# Designing an antibody Fv against a Mycolicibacterium colicin D immunity protein domain-containing protein

Target sequence: MIDHEKRLPDIFVYTDLIDRFIENSITASEFESAFLRAIKQEQRILGNPVYPILQELFEDTDAYVSDPSLRTEPEDLDDEQLRACARRARQALREVGYL

Starting heavy and light chains, each numbered sequentially: VH: EVQLVESGGGLVQPGGSLRLSCAASGFKFSKALMNWVRQAPGKGLEWVGEIRIPFFKDTTHYAESVKGRFTISRDDSKNSLYLQMNSLKTEDTAVYYCARLGSYKVTGRGLKTKDSPWGQGTTVTVSS VL: DIVMTQTPLSLSVTPGQPASISCKSSQSLTAGNGYSFFNWVLQKPGQSPQRLIYEASKRDSGVPDRFSGSGSGTDFTLKISRVEAEDVGVYYCMQDLYIPTFGQGTKLEIK

Modelled complex:
């Protein structure tokens, strides 16, 4: 019997990090380290509602540069720009029914 | 203009090997999740496998019918997708397509569906 | 794997008449806020597949407005209000909630 009503994976590991970063419970640097580690440890085949959201936030996190003196490219993100990316990711997760 | 062009099809004996290529242009290939889909003569479409972007360590997934025999790879510097087919069987006879399927972009209001290009296909025949 | 079941598998239609194709999935393809990860794909004779409908009801670029998609959850329908000769081919439903899977195809012919 295939369960046709519940196919969205549990992503609390990611939503918890996103929420704590948005709420300033962790710093942008702490979020960067923890999020990249969670992505590297991910063994599940995450479906399309989640995959593109995590992919885009990963790309945003990769563009983050914590030291202002090292932000030399127009694509480089500061702390508040990364937090805006996290809010966008959270809103996208809400729109697909995770939050 | 977005294009996907497959090549490398041909005739091969059972147990043999063949490598298919897909040349991509007109979109950011290095950020794309790519798929192989096949169609046996007179039959429907069958998903073969996918490859995701490199920051996830080139994650690949395969249909059970080809797992262990087929390997998908990509070379982002050449905008190219590959399908290595080993231990070929007669039931692998098909037209093979590369395609971008199930691609979405994050927006401020959720997800937006991206274009879904398909190549013209390349024919693989596995016959004694 | 998500199983996609199409009906009918074959349709023969007089030009100008409507056509309807149904697709059922083995599990819901609709997210909690209404996003449906469901597509219709057309393969015309001698051509590669091309997407017609995405998100269950949205027409892809260049698709005539006589094509309409509807449905949610596990039940989806493609309608062609007035079939034309250029509409012949095989219509596949496809889900992209997870690893893509296709229906068996519905062959549309002109009487």
């Amino acid at each position: 019997m295939i369960d046709h009503e519940k196919r969205l994976p549990d992503i609390f590991v990611y939503t918890d990090l996103i929420d704590r970063f948005i709420e300033n419970s962790i710093t942008a640097s702490e979020f960067e380290s923890a999020f990249l580690r969670a992505i590297k440890q991910e063994q599940r085949i995450l479906g399309n509602p989640v995959y593109p959201i995590l992919q885009e936030l990963f790309e945003d996190t990769d563009a983050y540069v914590s030291d202002p003196s090292l932000r030399t490219e127009p694509e480089d993100l500061d702390d508040e720009q990364l937090r805006a990316c996290a809010r966008r990711a959270r809103q996208a997760l809400r729109e697909v029914g995770y939050l | 203009e977005v294009q996907l062009v497959e090549s490398g099809g041909g005739l091969v004996q059972p147990g043999g090997s063949l490598r298919l290529s897909c040349a991509a242009s007109g979109f950011k290939f290095s950020k794309a999740l790519m798929n192989w889909v096949r169609q046996a003569p007179g039959k429907g479409l069958e998903w073969v496998g996918e490859i995701r972007i490199p920051f996830f360590k080139d994650t690949t997934h395969y249909a059970e019918s080809v797992k262990g025999r087929f390997t998908i790879s990509r070379d982002d510097s050449k905008n190219s997708l590959y399908l290595q087919m080993n231990s070929l069987k007669t039931e692998d006879t098909a037209v093979y397509y590369c395609a971008r399927l199930g691609s979405y972009k994050v927006t401020g209001r959720g997800l937006k569906t991206k274009d879904s290009p398909w190549g013209q296909g390349t024919t693989v025949t596995v016959s004694s | 794997d998500i199983v996609m079941t199409q009906t009918p598998l074959s349709l023969s239609v007089t030009p100008g008449q409507p056509a309807s194709i149904s697709c059922k999935s083995s599990q819901s393809l609709t997210a909690g806020n209404g996003y449906s990860f469901f597509n219709w794909v057309l393969q015309k004779p001698g051509q590669s597949p091309q997407r017609l409908i995405y998100e269950a009801s949205k027409r892809d670029s260049g698709v005539p407005d006589r094509f309409s998609g509807s449905g949610s959850g596990t039940d989806f329908t493609l309608k062609i209000s007035r079939v034309e000769a250029e509409d012949v081919g095989v219509y596949y439903c496809m889900q992209d909630l997870y690893i893509p899977t296709f229906g068996q195809g519905t062959k549309l012919e002109i009487k």

All structures and binding effects described here are computed predictions, and none has been measured.

## Step 1: heavy I53T + P54K

Should I prioritize heavy I53T + P54K when choosing which binders to make? There is no particular reason to, as predicted binding is about unchanged.

Heavy I53, in CDR-H2, rests against target Q55. Threonine keeps that contact and adds a hydrogen bond through its hydroxyl, while neither proline nor lysine at heavy 54 steadily engages the target. The starting design remains the parent sequence.

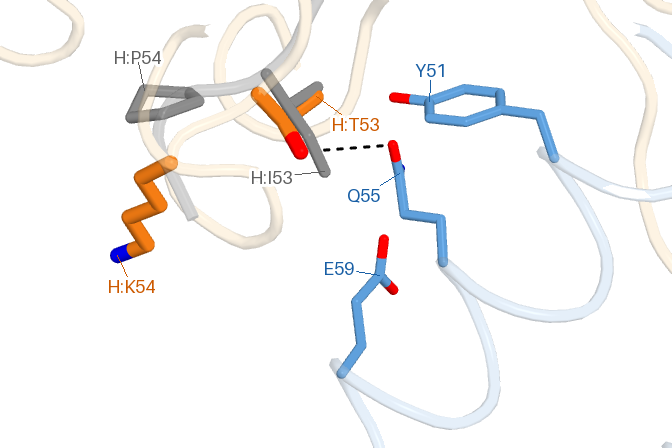
Heavy I53T + P54K near target Y51, Q55 and E59, with old side chains gray, new ones orange and target residues blue. Throughout, dashed lines are the polar contacts of just the one model drawn; some don't hold up in repeat predictions, and the text doesn't count them.

## Step 2: heavy L33V + F56M + light G32S

Is the heavy L33V + F56M + light G32S variant a stronger or weaker binder than the parent sequence? Stronger, by prediction.

Heavy F56 lies against target I39 and Y51. Methionine also reaches target E42, L46 and L54, perhaps because a flexible chain follows this largely hydrophobic surface better than a ring. Light S32, in CDR-L1, hydrogen-bonds to the backbone of target G97, which glycine only grazes, and heavy 33 stays against target Y51. Any of these replacements may contribute, and all enter the parent sequence.

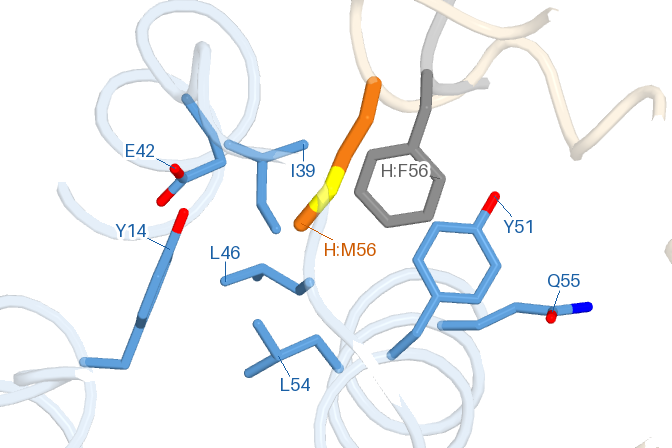
Heavy F56M among target I39, E42, L46, Y51 and L54.

## Step 3: heavy K31S + K105T + light A31L

What happens to affinity when heavy K31S + K105T + light A31L is introduced? Predicted affinity falls, so the parent sequence stays.

In CDR-H1, heavy S31 hydrogen-bonds to target E59 where lysine leans on it. Light L31 extends from target V96 to L8 and P49, and heavy 105 stays peripheral. However, heavy L111 loses target P49 and light Q27 loses target K6, which may outweigh the gains.

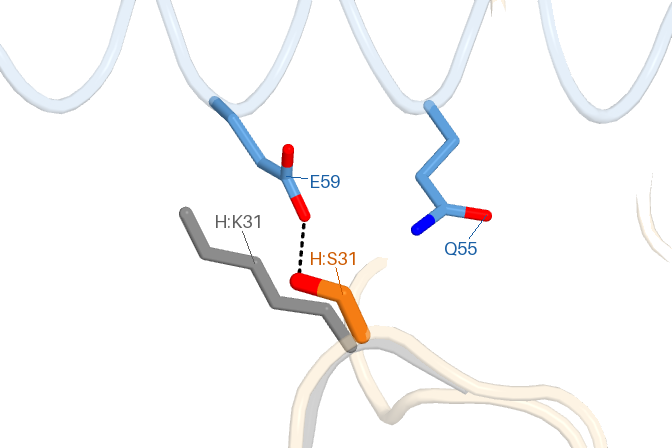
Heavy K31S beside target Q55 and E59.

## Step 4: heavy R52W + V106I + light Q27D

Should I prioritize heavy R52W + V106I + light Q27D? No, set it aside; predicted binding falls sharply.

In the parent sequence, heavy R52 hydrogen-bonds to the backbone of target L46 and lies against Y51. Heavy V106 meets target I53 and E56, and light Q27 meets target K6. The variant cannot be placed reliably on the target. Tryptophan may be unable to reproduce arginine's bond, but the cause is not isolated.

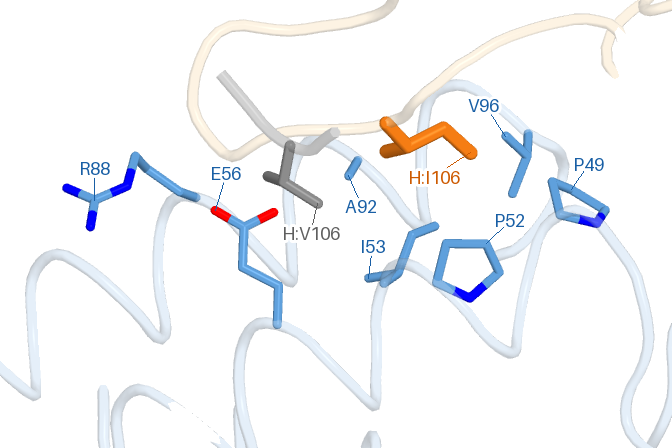
Heavy V106I with target I53, E56, R88 and A92.

## Step 5: light S32N + L97Q

Is light S32N + L97Q a stronger or weaker binder than the parent sequence? It is modelled as weaker and is not kept.

Light N32 lacks serine's hydrogen bond to target G97, perhaps because the longer amide fits poorly, and light Q27 leaves target K6. Light 97, in CDR-L3, retains its bond to target N48, which joins backbone to backbone and needs no particular side chain.

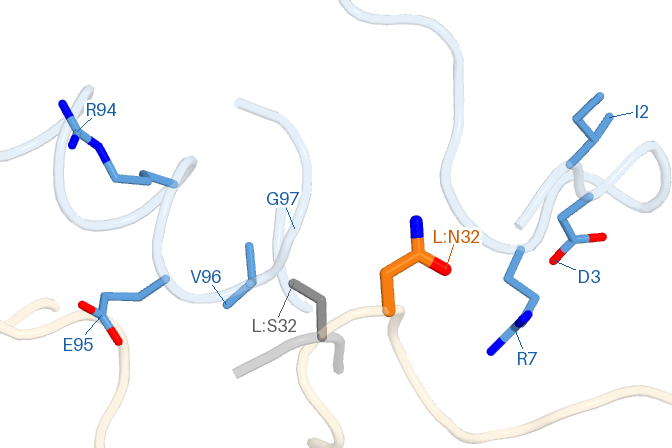
Light S32N near target E95, V96 and G97.

## Step 6: heavy I53S + T107A + G108F + light D96G

What happens to affinity with heavy I53S + T107A + G108F + light D96G? Computed affinity drops steeply, and the parent sequence stands.

Beforehand, the backbones of heavy I53 and light D96 bond to target Y51 and N48 respectively, while heavy T107 and G108 skim target R88. No dependable arrangement emerges afterward, so contacts cannot explain the loss. Adding and removing glycines may alter the loops' shapes.

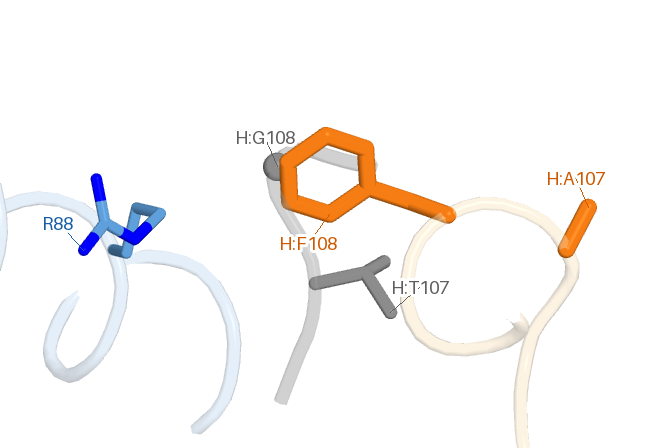
Heavy T107A + G108F laid onto the parent sequence's pose near target R88.

## Step 7: heavy G102T + light S28G

Does heavy G102T + light S28G deserve priority? Yes, predicted binding rises, and this becomes the parent sequence.

Heavy 102, in CDR-H3, gives up its backbone bond to target N48, but heavy Y104 now bonds to that residue. Light 28 only brushes the target's N-terminus before and after, while light F37 and L97 gain contact with target I2. The benefit may therefore come through neighboring residues, despite heavy L111 losing target P49 and light Q27 losing target K6.

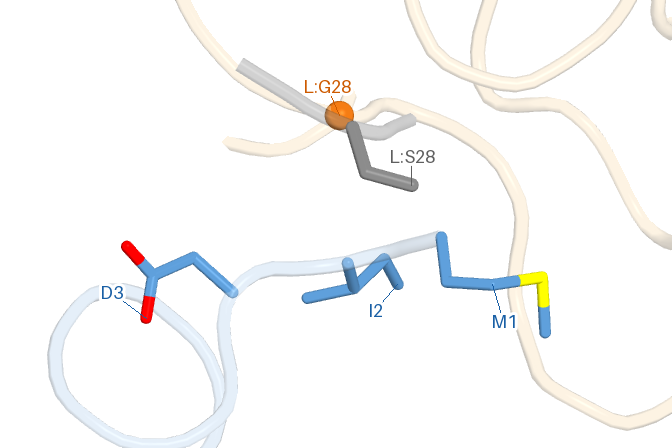
Light S28G beside target M1, I2 and D3.

## Step 8: heavy R52S + light I99Y

Is heavy R52S + light I99Y stronger or weaker than the parent sequence? Far weaker, by prediction, so it is dropped.

Serine is probably too short to reach the backbone of target L46 as heavy R52 does. Light I99 has only marginal contact with target I45, and tyrosine adds bulk there. The variant's placement is too uncertain to confirm either explanation.

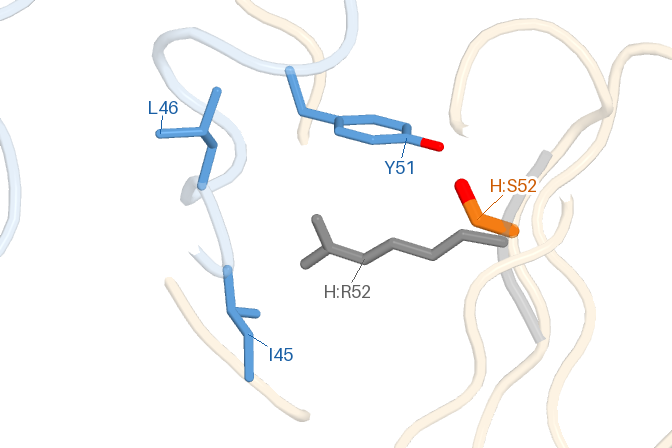
Heavy R52S laid onto the parent sequence's pose near target I45, L46 and Y51.

## Step 9: heavy R52Y + F55L

What happens to affinity when heavy R52Y + F55L is introduced? Predicted affinity falls a long way, and neither replacement is kept.

Heavy Y52 still meets target Y51 but loses the bond to L46. The heavy F55 ring spans target I39, Y51, L54, Q55 and F58, whereas leucine sits by target F58 and E59, with a backbone bond to K40. Heavy M56 also leaves target E42, L46 and L54. The loop appears to lose both a polar anchor and its hydrophobic fit.

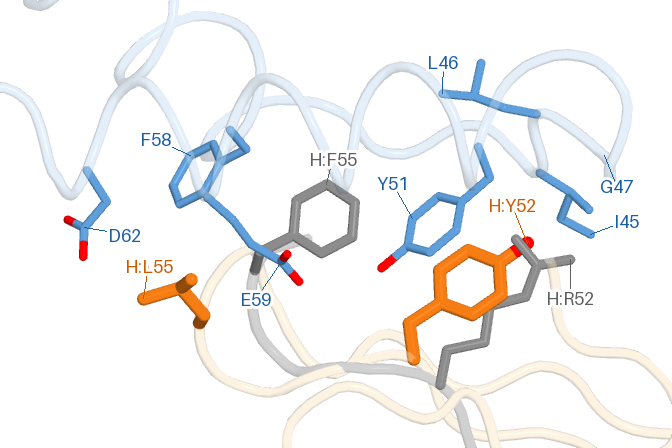
Heavy R52Y + F55L with target L46, Y51, F58 and E59.

## Step 10: heavy V106I + L111I + light N33S + L97E

Should I prioritize heavy V106I + L111I + light N33S + L97E? No, keep the parent sequence; expected binding falls.

Both heavy isoleucines reach target A92, and light S33 still bonds to target E95. Light E97 gains a salt bridge to target R7 and a hydrogen bond to H4. Yet light 97 and F37 lose target I2, and heavy 111 loses target P52. New polar contacts must compete with water and may not repay that lost packing.

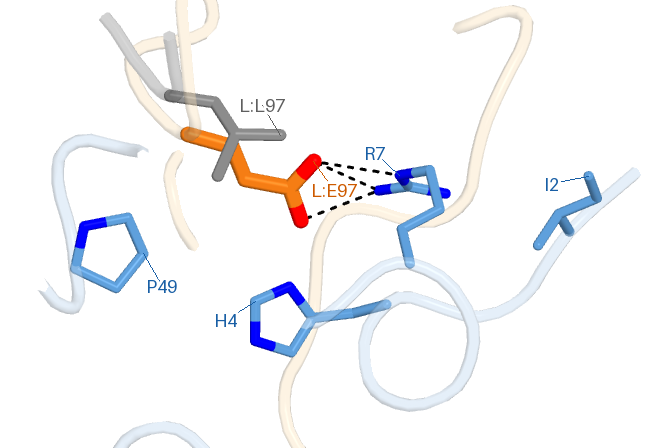
Light L97E among target I2, H4, R7 and P49.

## Step 11: heavy F55L + R109Y + light F37L

Is heavy F55L + R109Y + light F37L a stronger or weaker binder? It is predicted to be much weaker than the parent sequence, which stays.

Leucine at heavy 55 no longer reaches target I39 or L54, and leucine at light 37 loses target I2. Heavy Y104 also loses its bond to target N48, while heavy 109 stays marginal beside target E95. Losing the broad aromatic surfaces is a plausible cause.

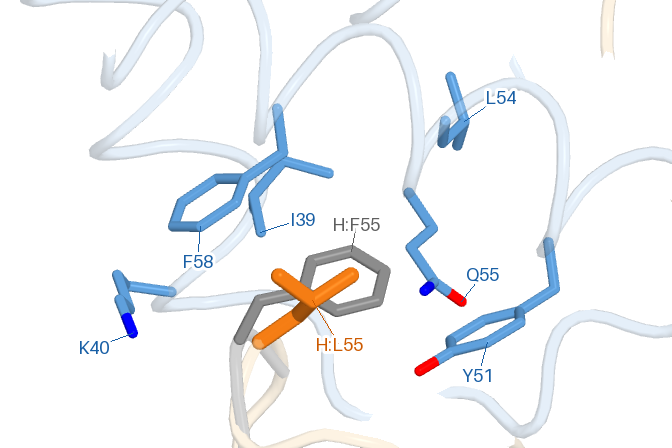
Heavy F55L with target I39, Y51, L54, Q55 and F58.

## Step 12: heavy R52S + T102H

What does heavy R52S + T102H do to affinity? Modelled affinity plunges, and the pair is discarded.

The arginine that holds target L46 and Y51 is again removed, and a larger histidine replaces a threonine at the edge of target N48. No trustworthy complex results. The repeated losses implicate heavy R52, although it is never replaced alone.

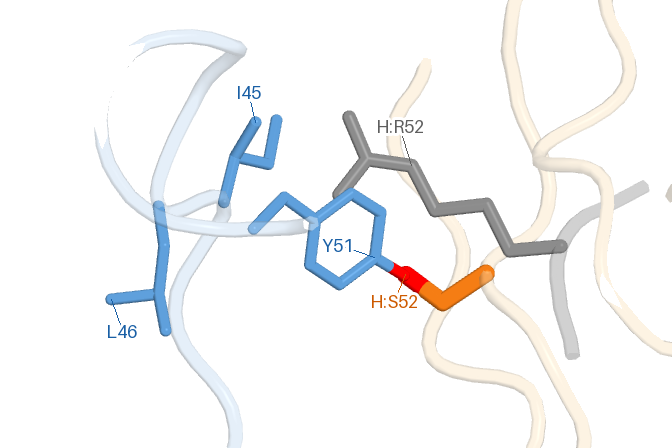
Heavy R52S near target I45, L46 and Y51.

## Step 13: light S32P + Y98T

Is light S32P + Y98T worth prioritizing? No, predicted binding falls, and the parent sequence is retained.

Light Y98 covers target R7, I45, L46 and G47 and bonds to the I45 backbone, whereas the smaller threonine hardly reaches this loop. Light P32 touches target G97 but, having no hydrogen-bond donor, forfeits serine's bonds to target E95 and G97. Either loss could matter.

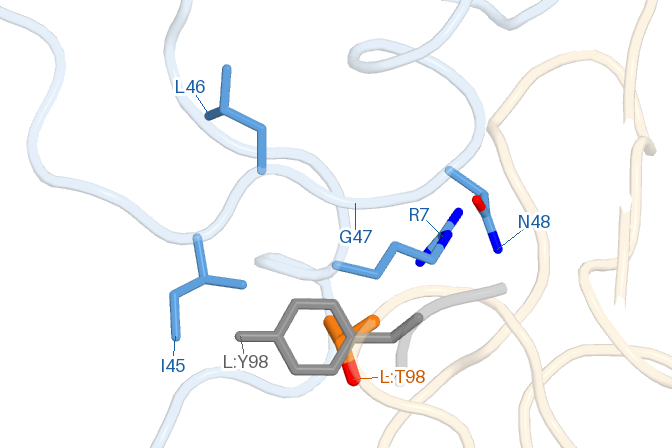
Light Y98T beside target R7 and the I45 to N48 loop.

## Step 14: heavy F55I + Y104N + G108A + light F37V

Is heavy F55I + Y104N + G108A + light F37V stronger or weaker than the parent sequence? Much weaker, as computed, so it goes no further.

Heavy I55 loses target Y51 and L54. Heavy N104 and light V37 both let go of target N48 and only graze P49, while heavy 108 remains peripheral. The binder also shifts on the target, suggesting that the aromatic rings together help seat it.

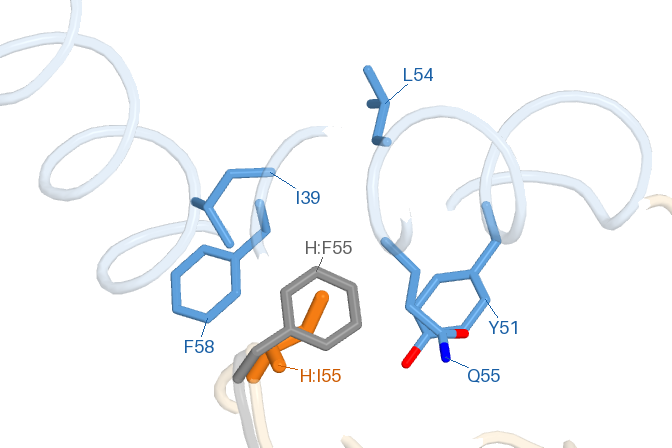
Heavy F55I with target I39, Y51, L54, Q55 and F58.

## Step 15: heavy V106Y + light L97E

What happens to affinity with heavy V106Y + light L97E? Predicted affinity falls heavily, and the parent sequence is unchanged.

Heavy V106 nestles against target I53 and E56, its backbone bonding to the latter. Tyrosine, possibly too large for that spot, instead meets target R88 and A92. Light E97 forms a salt bridge with target K6 but gives up leucine's contacts with I2, R7 and P49. The bond from heavy Y104 to target N48 also disappears.

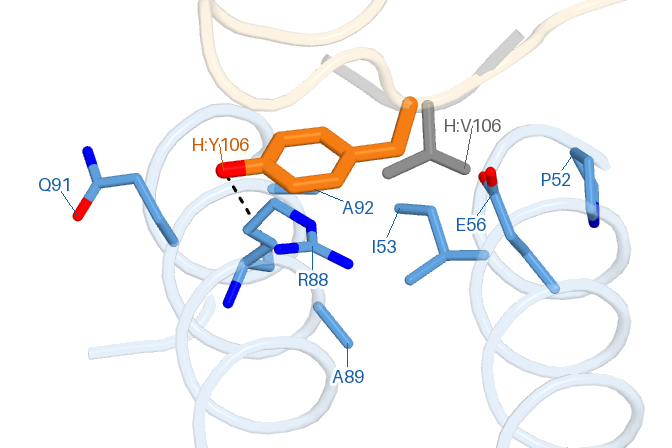
Heavy V106Y among target I53, E56, R88 and A92.

## Step 16: heavy I53T + S103N

Should I prioritize heavy I53T + S103N? Not especially; expected binding is about the same, so the parent sequence stays.

Heavy T53 adds side-chain hydrogen bonds to target Y51 and Q55, and heavy 103 has no lasting contact either way. Losses elsewhere, including heavy M56 from target L54 and light L97 from target R7, may offset the gain.

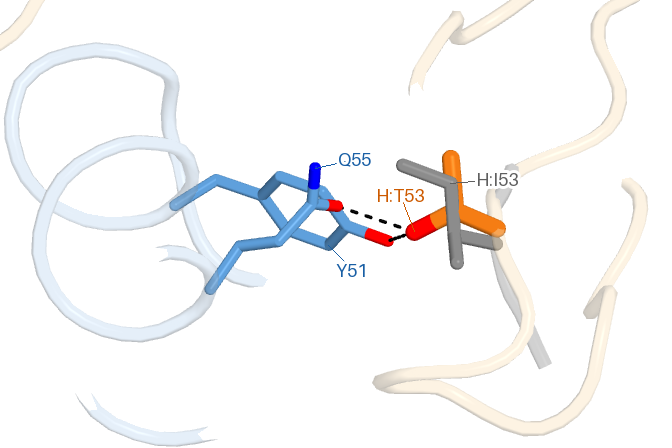
Heavy I53T beside target Y51 and Q55.

## Step 17: heavy K31S + I53T + P54K + light A31L

Is heavy K31S + I53T + P54K + light A31L a stronger or weaker binder? Stronger, by prediction, and it becomes the parent sequence.

Heavy S31 trades lysine's salt bridge with target E59 for a hydrogen bond, and heavy K28 takes over the bridge. Heavy T53 bonds to target Y51 and Q55. Heavy K54, unlike proline, lies along target F58 and pairs with D62. Light L31 adds target R7 and P49, although heavy M56 loses target I39, L46 and L54.

These replacements bring no gain in steps 1 and 3, so their value seems to depend on the combination or on the surrounding sequence.

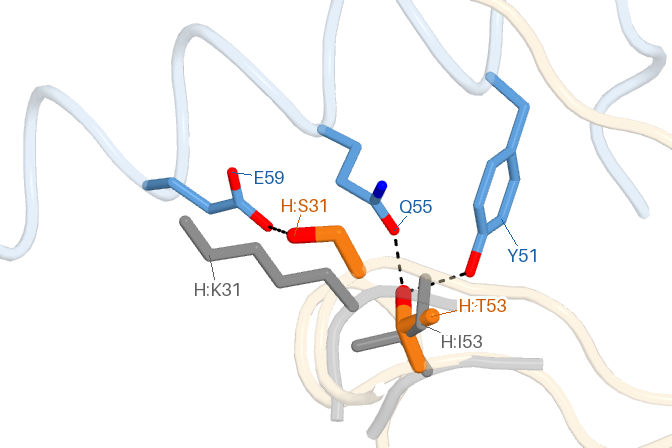
Heavy K31S + I53T with target Y51, Q55 and E59.

## Step 18: heavy K105T + S116D

What happens to affinity when heavy K105T + S116D is introduced? Predicted affinity holds steady, and the pair is not adopted.

Heavy K105 only skims target E56, and neither its replacement nor either residue at heavy 116 makes steady contact. Some contacts shift elsewhere, but these CDR-H3 side chains appear to contribute little.

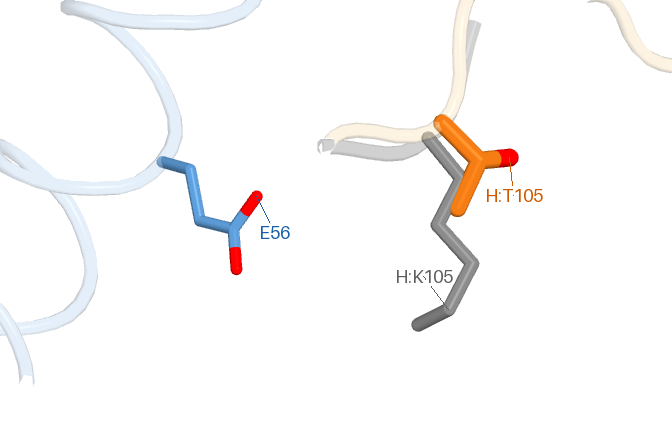
Heavy K105T near target E56.

## The resulting design

The best design comes from step 17 and is predicted to bind far better than the start. It carries heavy K31S + L33V + I53T + P54K + F56M + G102T and light S28G + A31L + G32S.

Final sequence: VH: EVQLVESGGGLVQPGGSLRLSCAASGFKFSSAVMNWVRQAPGKGLEWVGEIRTKFMKDTTHYAESVKGRFTISRDDSKNSLYLQMNSLKTEDTAVYYCARLTSYKVTGRGLKTKDSPWGQGTTVTVSS VL: DIVMTQTPLSLSVTPGQPASISCKSSQGLTLSNGYSFFNWVLQKPGQSPQRLIYEASKRDSGVPDRFSGSGSGTDFTLKISRVEAEDVGVYYCMQDLYIPTFGQGTKLEIK

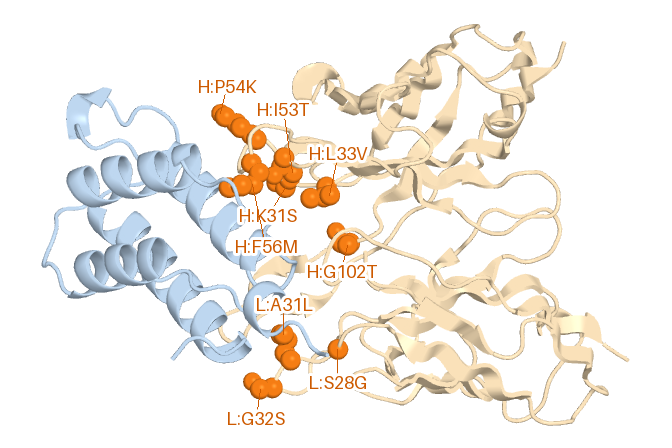
The whole final complex, with the target pale blue, the binder pale orange and side chains that differ from the start as orange spheres.

## What this target wants from a binder

Because replacements always come in groups here, preferences at single positions are inferences.

Around target Y51, the predictions favor arginine at heavy 52 to reach the target L46 backbone, phenylalanine at heavy 55 to span the hydrophobic patch, and flexible methionine at heavy 56. Along target Q55, E59 and D62, they favor small hydroxyl side chains at heavy 31 and 53, combined with lysines at heavy 28 and 54 to meet the acidic residues.

Around target N48 and P49, they favor aromatic heavy Y104 and light F37, backbone hydrogen bonds from light D96 and L97, and leucines at light 31 and heavy 111. Light Y98 covers neighboring target G47, and compact heavy V106 suits target I53 and E56.

The predictions disfavor replacing heavy R52, shrinking the rings at heavy 55 and 104 or light 37 and 98, enlarging heavy 106, and putting glutamine or glutamate at light 97 or asparagine or proline at light 32. They favor new polar contacts mainly when the existing anchors stay in place.